# Side-chain swaps in a nanobody against inorganic pyrophosphatase

The target was inorganic pyrophosphatase from Pseudomonadota: MSFAKVPAGKDAPNDIYVIVENPAKTPNTKYEVDKDMDCLIVDRFAPTMLSFPAHYGYINKTLGGDGDPVDAFVLTDINVVPGAVIRCKPIGMLVTEDESGMDEKLICVPHEKLDRRSAKFNDLDDVDDLFKAQLEHFYKHYKDLEEGKWVKISGWGNAAEAKEVIVKGIENYEG

The starting nanobody, numbered sequentially along its chain: DVQLQASGGGSVQAGGSLRLSCVASQNVSNFKFVGWYRQVPGSQRERVALIIGNYIVYAGSVEGRFTISRDNAKNSIYLQMNNLKPEDSAVYYCRAYKDSHYWGQGTQVTVSS

Modelled complex:
Amino acid sequence: MSFAKVPAGKDAPNDIYVIVENPAKTPNTKYEVDKDMDCLIVDRFAPTMLSFPAHYGYINKTLGGDGDPVDAFVLTDINVVPGAVIRCKPIGMLVTEDESGMDEKLICVPHEKLDRRSAKFNDLDDVDDLFKAQLEHFYKHYKDLEEGKWVKISGWGNAAEAKEVIVKGIENYEG
Amino acid sequence: DVQLQASGGGSVQAGGSLRLSCVASQNVSNFKFVGWYRQVPGSQRERVALIIGNYIVYAGSVEGRFTISRDNAKNSIYLQMNNLKPEDSAVYYCRAYKDSHYWGQGTQVTVSS
Repeated sequence: MSFAKVPAGKDAPNDIYVIVENPAKTPNTKYEVDKDMDCLIVDRFAPTMLSFPAHYGYINKTLGGDGDPVDAFVLTDINVVPGAVIRCKPIGMLVTEDESGMDEKLICVPHEKLDRRSAKFNDLDDVDDLFKAQLEHFYKHYKDLEEGKWVKISGWGNAAEAKEVIVKGIENYEG
Repeated sequence: DVQLQASGGGSVQAGGSLRLSCVASQNVSNFKFVGWYRQVPGSQRERVALIIGNYIVYAGSVEGRFTISRDNAKNSIYLQMNNLKPEDSAVYYCRAYKDSHYWGQGTQVTVSS
């Protein structure tokens, strides 16, 4: 399996691939794809008992504003393994702020070819209000046990704004 | 390596039209994306139009007035610029990406009042 070869999408920005580093509700282990070793590593054992409320990963062959690939959540109740590549459509985004600055994170659902139930999710307003509140609660608290670290949600974006982040990420990528 | 040759710039009065051309040294279907950018002195180069696969995006300031296209048979990328405004005056650069970023040398567009 080579993560380095995964394209940004089948037809980006509408049809994208998300490499899931950290599946939803995973215990206290934070995984990352190591770009040099081209494998999934344990980045750290997190001190918090909070877990990601949705599958979390990145879009390969993109460069986000923080110098890393564009991050993404994938909203589904279906379990995946760490390192799974999911074909997705973007429906929105959130902006987080931490001690190092601002970062954009996509909100995606599985592509409709993969899961027909995704057809009803097309924009930020289709995302459940409780889920948005859970994400805000998660980010507010998940670094509480790490000295000098914090995260908060500073904004939300619609599907068009999410697609622009993907386009900029592709545009800025330096192979 | 890829070479890009931009042309078609010139002077035109406001409301006029120009068509920019960019000829590539290889088939334009080989590129992951192609686009047009512009730069005024003292400013950063900004996106005008981009093609990524089947997706086309325009800068808001040019949407509805400019059309990007490509012709695989002629290894060319075009920018049709209609209803030109003085604020469109800039050096226009074509861009292509495959495994590296490639830029044309630019072509000047000057729109007078």

All structures and binding effects described here were inferred by computation, not observed in experiments.

## V57I

The first candidate lengthened the nanobody's Val57, a CDR2 residue that grazed the target's Glu164 and Val167. It seemed from the prediction that V57I bound less strongly than the parent, meaning the best design so far, here the starting one.

Isoleucine made the same faint contacts, while the binder's Tyr97 lost a hydrogen bond to the backbone of target Gly175. The extra carbon apparently bought no useful packing, and the swap was dropped.

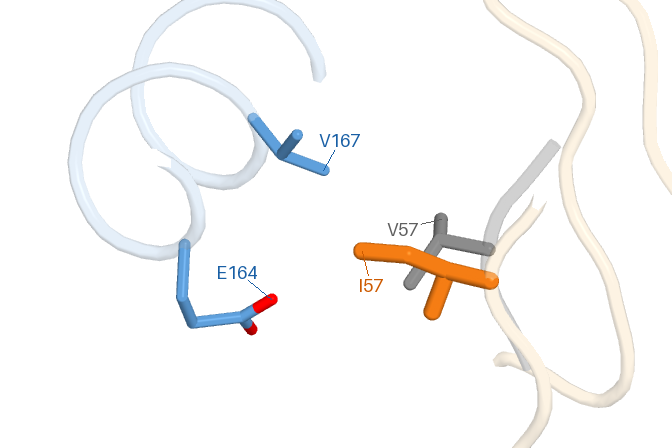
V57I beside target Glu164 and Val167, with the old side chain gray, the new one orange and target residues blue. Only one of the repeated predictions is pictured each time, with dashes for its possible hydrogen bonds; the text goes by what most predictions agree on, which may be fewer bonds.

## I52L

The binder's Ile52, in CDR2, rested against Val167 and Ile170 on a target helix. The swap to leucine left predicted affinity higher, and this candidate became the parent.

Leu52 kept the contact with Ile170 but not with Val167, and the binder's Tyr97 lost its bond to target Gly175. These losses did not explain the gain. Leucine branches farther from the backbone than isoleucine, and that shape may have fitted more comfortably.

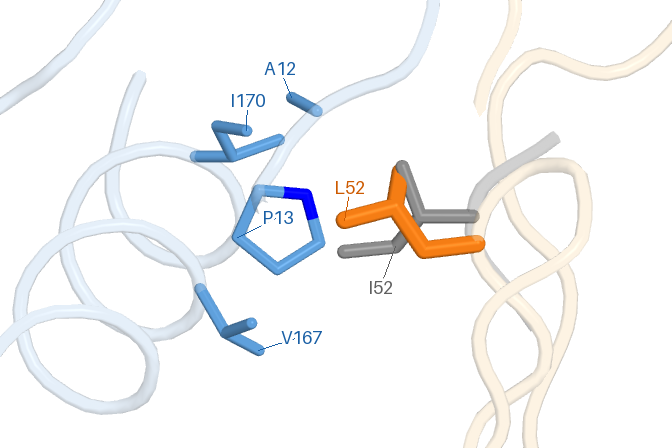
I52L with target Ala12, Pro13, Val167 and Ile170.

## H101F

In CDR3, the binder's His101 formed a hydrogen bond with the backbone of target Tyr173. For the H101F variant, computed affinity declined sharply, and histidine stayed.

The complex could not be modelled reliably. Phenylalanine lacks the ring nitrogens through which histidine forms hydrogen bonds, and its larger, nonpolar ring may also have been awkward beside exposed backbone.

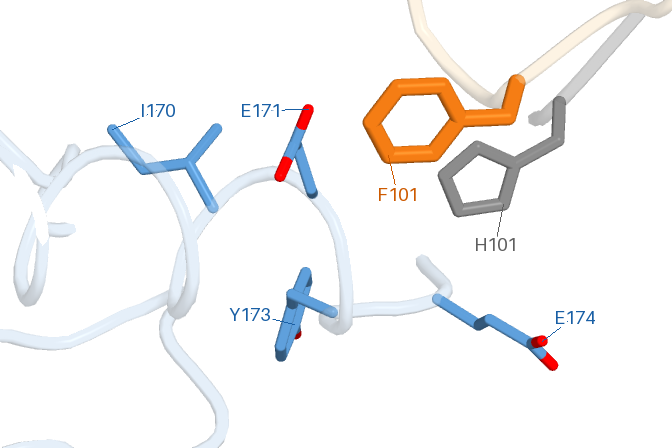
H101F with target Ile170, Glu171, Tyr173 and Glu174.

## F33L

The binder's Phe33, in CDR1, lay against target Ile170 and Glu171. Replacing it with leucine was a neutral swap for predicted binding, so the parent stood.

Leu33 only brushed those residues, but the binder's Leu50 gained contact with target Val167. That nearby packing may have offset the loss of the ring.

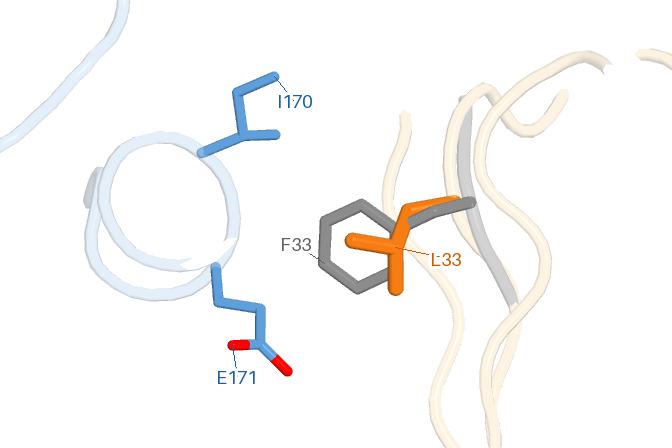
F33L with target Ile170 and Glu171.

## N30S

Asn30, also in the binder's CDR1, had no lasting contact with the target. The N30S variant seemed, as modelled, to bind about as strongly as the parent and was not kept.

Serine likewise stayed clear of the target. Exchanging small polar residues away from the interface probably left little to gain or lose.

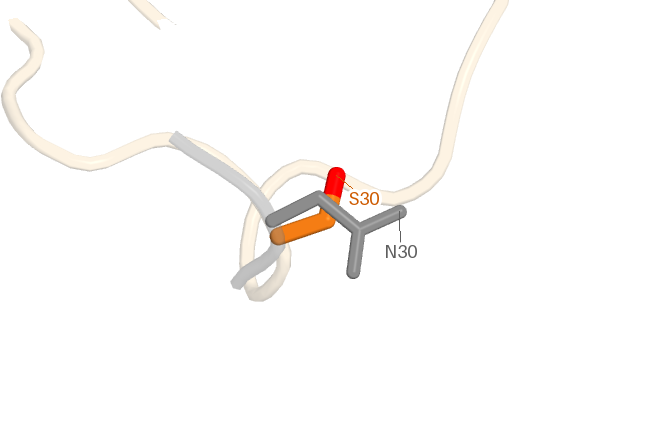
N30S, with no target residue near enough to draw.

## G53A

The binder's Gly53, in CDR2, sat just within reach of Asp11 on a target loop. Changing it to alanine left expected affinity lower, and glycine was retained.

Ala53 touched Asp11 just as lightly, and the binder's Leu52 picked up target Val167, so the contacts did not account for the decline. Glycine permits backbone angles that other residues disfavor, which this loop may have needed.

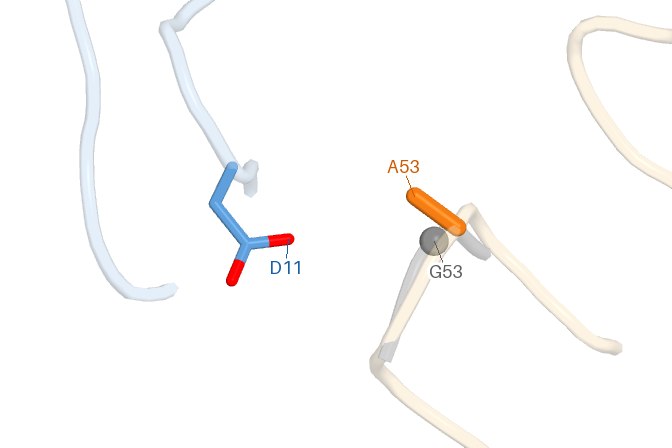
G53A beside target Asp11.

## L52D

This candidate put aspartate in place of the binder's Leu52, which leaned on target Ile170. Predicted affinity fell steeply, and the swap was discarded.

No dependable binding arrangement emerged. A carboxylate pressed against a hydrophobic patch gives up water without finding a polar partner, a likely source of the penalty.

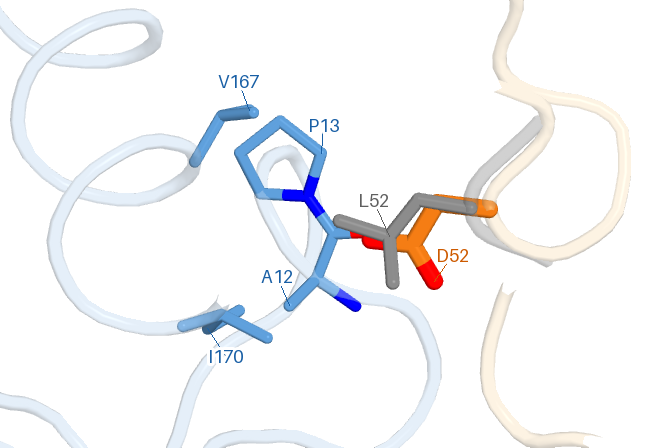
L52D overlaid on the parent's pose, with target Ala12, Pro13, Val167 and Ile170.

## V28I and N54S

Two binder residues changed together: Val28 in CDR1, which had no regular target contact, and Asn54 in CDR2, which was hydrogen-bonded to target Asp11. The pair was an upgrade to predicted binding, and both swaps entered the parent.

Ile28 remained out of contact. Ser54 kept a hydrogen bond to Asp11 and added one involving backbone. A short hydroxyl side chain suits an aspartate partner and may have let the loops approach more closely, but neither swap was tested alone, so the credit could not be assigned.

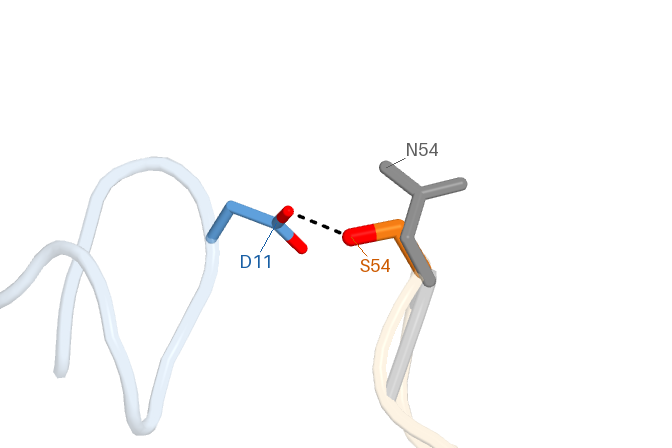
N54S beside target Asp11.

## V57A

Here the binder's Val57, still skimming target Glu164 and Val167, was shortened to alanine. The model suggested that this variant bound less strongly than the parent, so valine remained.

Ala57 fell out of contact, although the binder's Leu50 gained packing against Val167. With isoleucine also disfavored, valine may have been the best-fitting size at this edge of the interface.

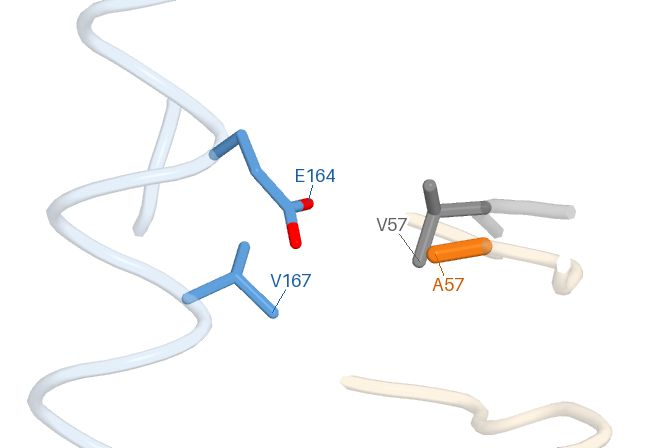
V57A with target Glu164 and Val167.

## Y97L and H101P

Both swaps lay in the binder's CDR3. In the current parent, Tyr97 was again hydrogen-bonded to the backbone of target Gly175, and His101 to that of Tyr173. Together the swaps left computed affinity lower, and neither was carried forward.

Leu97 made no persistent contact, while Pro101 settled against target Glu174. Neither side chain can form hydrogen bonds, and the new packing probably failed to replace them. Proline may also have constrained the loop, but the individual effects could not be separated.

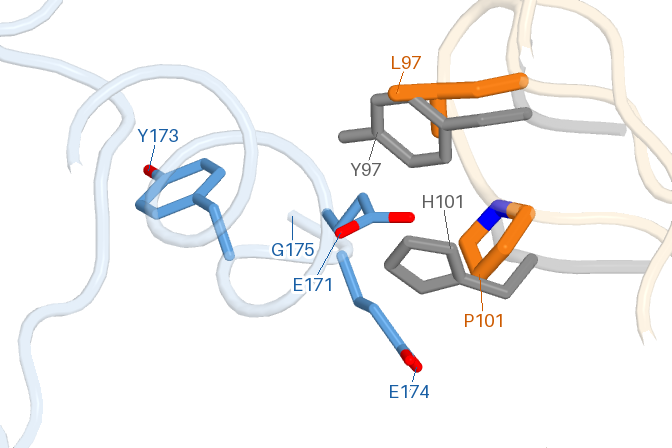
H101P and Y97L with target Glu171, Tyr173, Glu174 and Gly175.

## L52W

The binder's Leu52, in contact with target Ile170, was enlarged to tryptophan. Modelled affinity declined greatly, and leucine was kept.

The prediction gave no trustworthy placement of the binder. The indole was probably too bulky for the space between the target's helix and neighboring loop. Taken with the aspartate result, this suggested a site selective for both size and hydrophobicity.

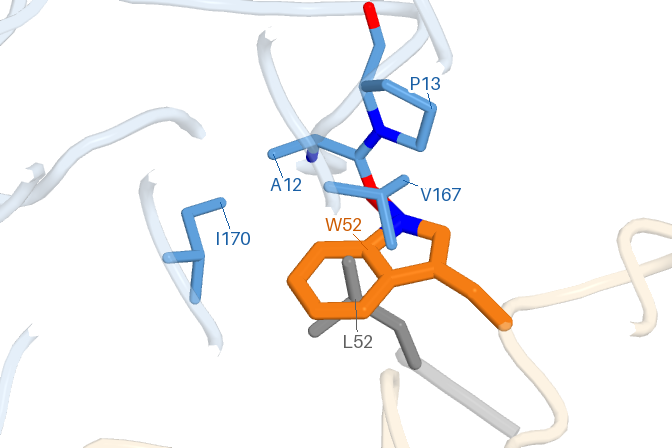
L52W with target Ala12, Pro13, Val167 and Ile170.

## S54N and Y97K

This candidate restored asparagine at the binder's Ser54, which was hydrogen-bonded to target Asp11, and put lysine at Tyr97, which was bonded to the backbone of target Gly175. The combination was neutral for predicted binding, leaving the parent unchanged.

Asn54 preserved the hydrogen bonding and also nestled against Asp11, so the backbone bond did not require serine. Lys97 only grazed target Ile170 and Tyr173, but the binder's Asp99 formed a backbone-to-backbone hydrogen bond with Gly175. At target Glu171, the binder's Tyr37 gained packing and Leu50 lost it. These gains and losses may have cancelled.

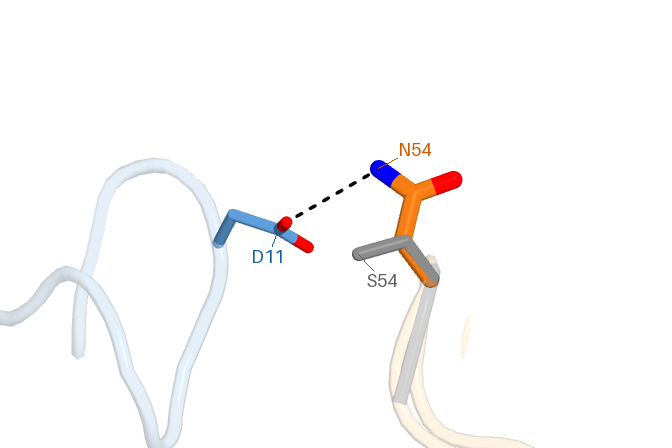
S54N beside target Asp11.

## F33Y

This swap added a hydroxyl to the binder's Phe33, whose ring spanned target Ile170 and Glu171. The variant seemed, by computation, to bind less strongly than the parent and was set aside.

Tyr33 held on to Ile170 but lost Glu171. Since leucine had been tolerated with only light contacts, the likelier problem was the hydroxyl itself, which found no hydrogen-bond partner on the target.

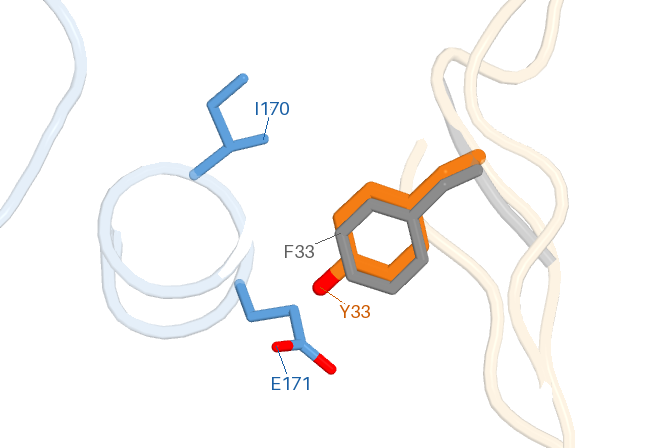
F33Y with target Ile170 and Glu171.

## F33W

Next, the binder's Phe33, against the same Ile170 and Glu171, became tryptophan. This left expected affinity about where it was, and phenylalanine stayed.

Trp33 lay against Glu171 but no longer against Ile170. Its broad face may have made up for the shift. The position appeared to accept hydrophobic side chains of quite different sizes.

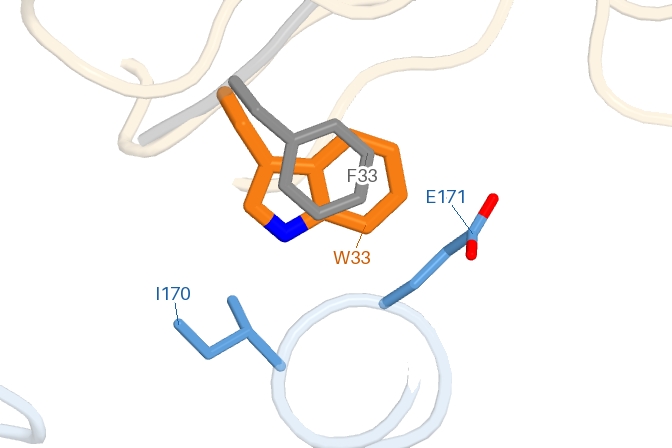
F33W with target Ile170 and Glu171.

## F33L and Y55D

This candidate paired leucine at the binder's Phe33, which contacted target Ile170 and Glu171, with aspartate at Tyr55, a CDR2 residue lying across target Pro13 and Val167. Predicted affinity dropped severely, and both swaps were rejected.

The binder could not be positioned with any certainty. F33L alone had been neutral in an earlier parent, so Y55D was the likelier cause, though the two may have interacted. Aspartate removed a broad packing surface and brought charge to a nonpolar patch.

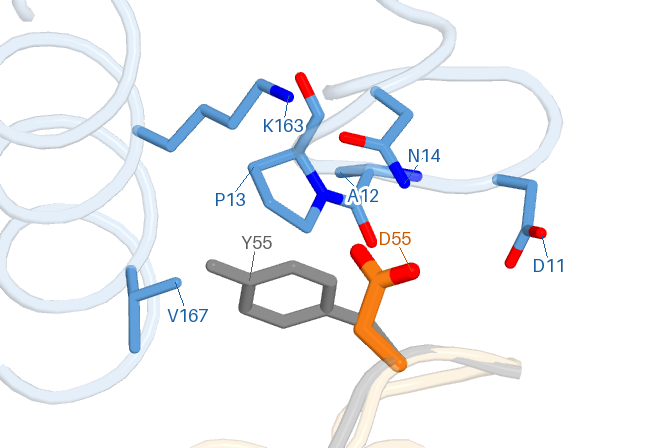
Y55D overlaid on the parent's pose, with target Asp11, Ala12, Pro13, Asn14, Lys163 and Val167.

## R95H

In the parent, Arg95 of the binder's CDR3 formed a salt bridge with target Glu171 and a hydrogen bond to its backbone. R95H was a major downgrade to modelled binding, so arginine remained.

His95 had no stable contact with the target. Histidine is shorter and mostly uncharged at neutral pH, so it probably supplied neither the reach nor the charge that suited Glu171.

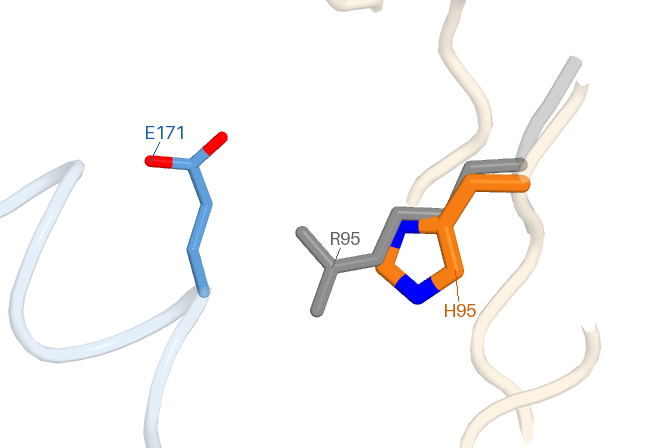
R95H with target Glu171.

## K32V

The binder's Lys32, in CDR1, had no consistent target contact in the parent, though in the starting design it had sat near the like-charged target Lys61. The valine variant seemed in the prediction to bind more strongly, and it became the parent.

Val32 lightly touched target Ile170. So faint a contact hardly explained the gain by itself. Removing a positive charge near Lys61, or steadying CDR1, may have contributed.

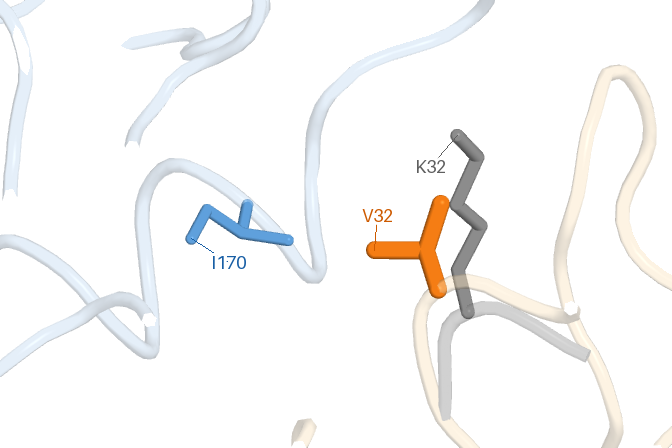
K32V beside target Ile170.

## Y55L

The binder's Tyr55, bridging target Pro13 and Val167, was changed to leucine. This left computed affinity much lower, and tyrosine was retained.

Leu55 kept Pro13 but lost Val167, which the binder's Leu52 contacted instead. Hydrophobicity alone apparently was not enough. In keeping with the aspartate candidate, the site seemed to need a ring large enough to span the target's loop and helix.

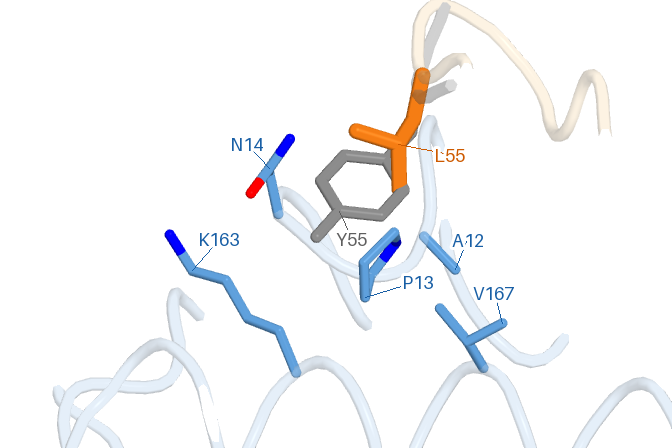
Y55L with target Ala12, Pro13, Asn14, Lys163 and Val167.

## The resulting design

The best design overall carried V28I, K32V, I52L and N54S. It was predicted to bind far better than the starting nanobody, and its interface was modelled with confidence.

Its sequence was: DVQLQASGGGSVQAGGSLRLSCVASQNISNFVFVGWYRQVPGSQRERVALILGSYIVYAGSVEGRFTISRDNAKNSIYLQMNNLKPEDSAVYYCRAYKDSHYWGQGTQVTVSS

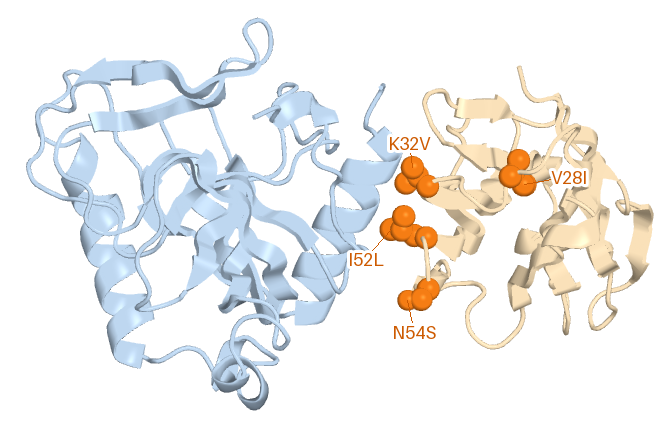
The whole final complex, with the target pale blue, the binder pale orange and side chains that differ from the start as orange spheres.

## What this target wants from a binder

The predictions favored a hydrophobic fit to the target's Ala12, Pro13, Val167 and Ile170. On the binder, that meant leucine at 52, against Ala12 and Ile170, and tyrosine at 55, across Pro13 and Val167. Position 33 accepted phenylalanine, leucine or tryptophan.

Target Glu171 was the polar center. The binder's Arg95 bonded to its backbone, while framework Tyr37 hydrogen-bonded to it, Leu50 lay against it, and framework Arg47 formed salt bridges with it and Glu164. Of these, only Arg95 was tested by a swap.

Around the edges, the models favored binder His101 for the backbone of target Tyr173, and serine or asparagine at 54 for target Asp11. They also preferred glycine at binder position 53 and valine at 32 and 57.

The predictions argued against charge or great bulk at binder position 52, smaller nonaromatic residues at 55, tyrosine at 33, and side chains at 95 or 101 that gave up those positions' polar bonds.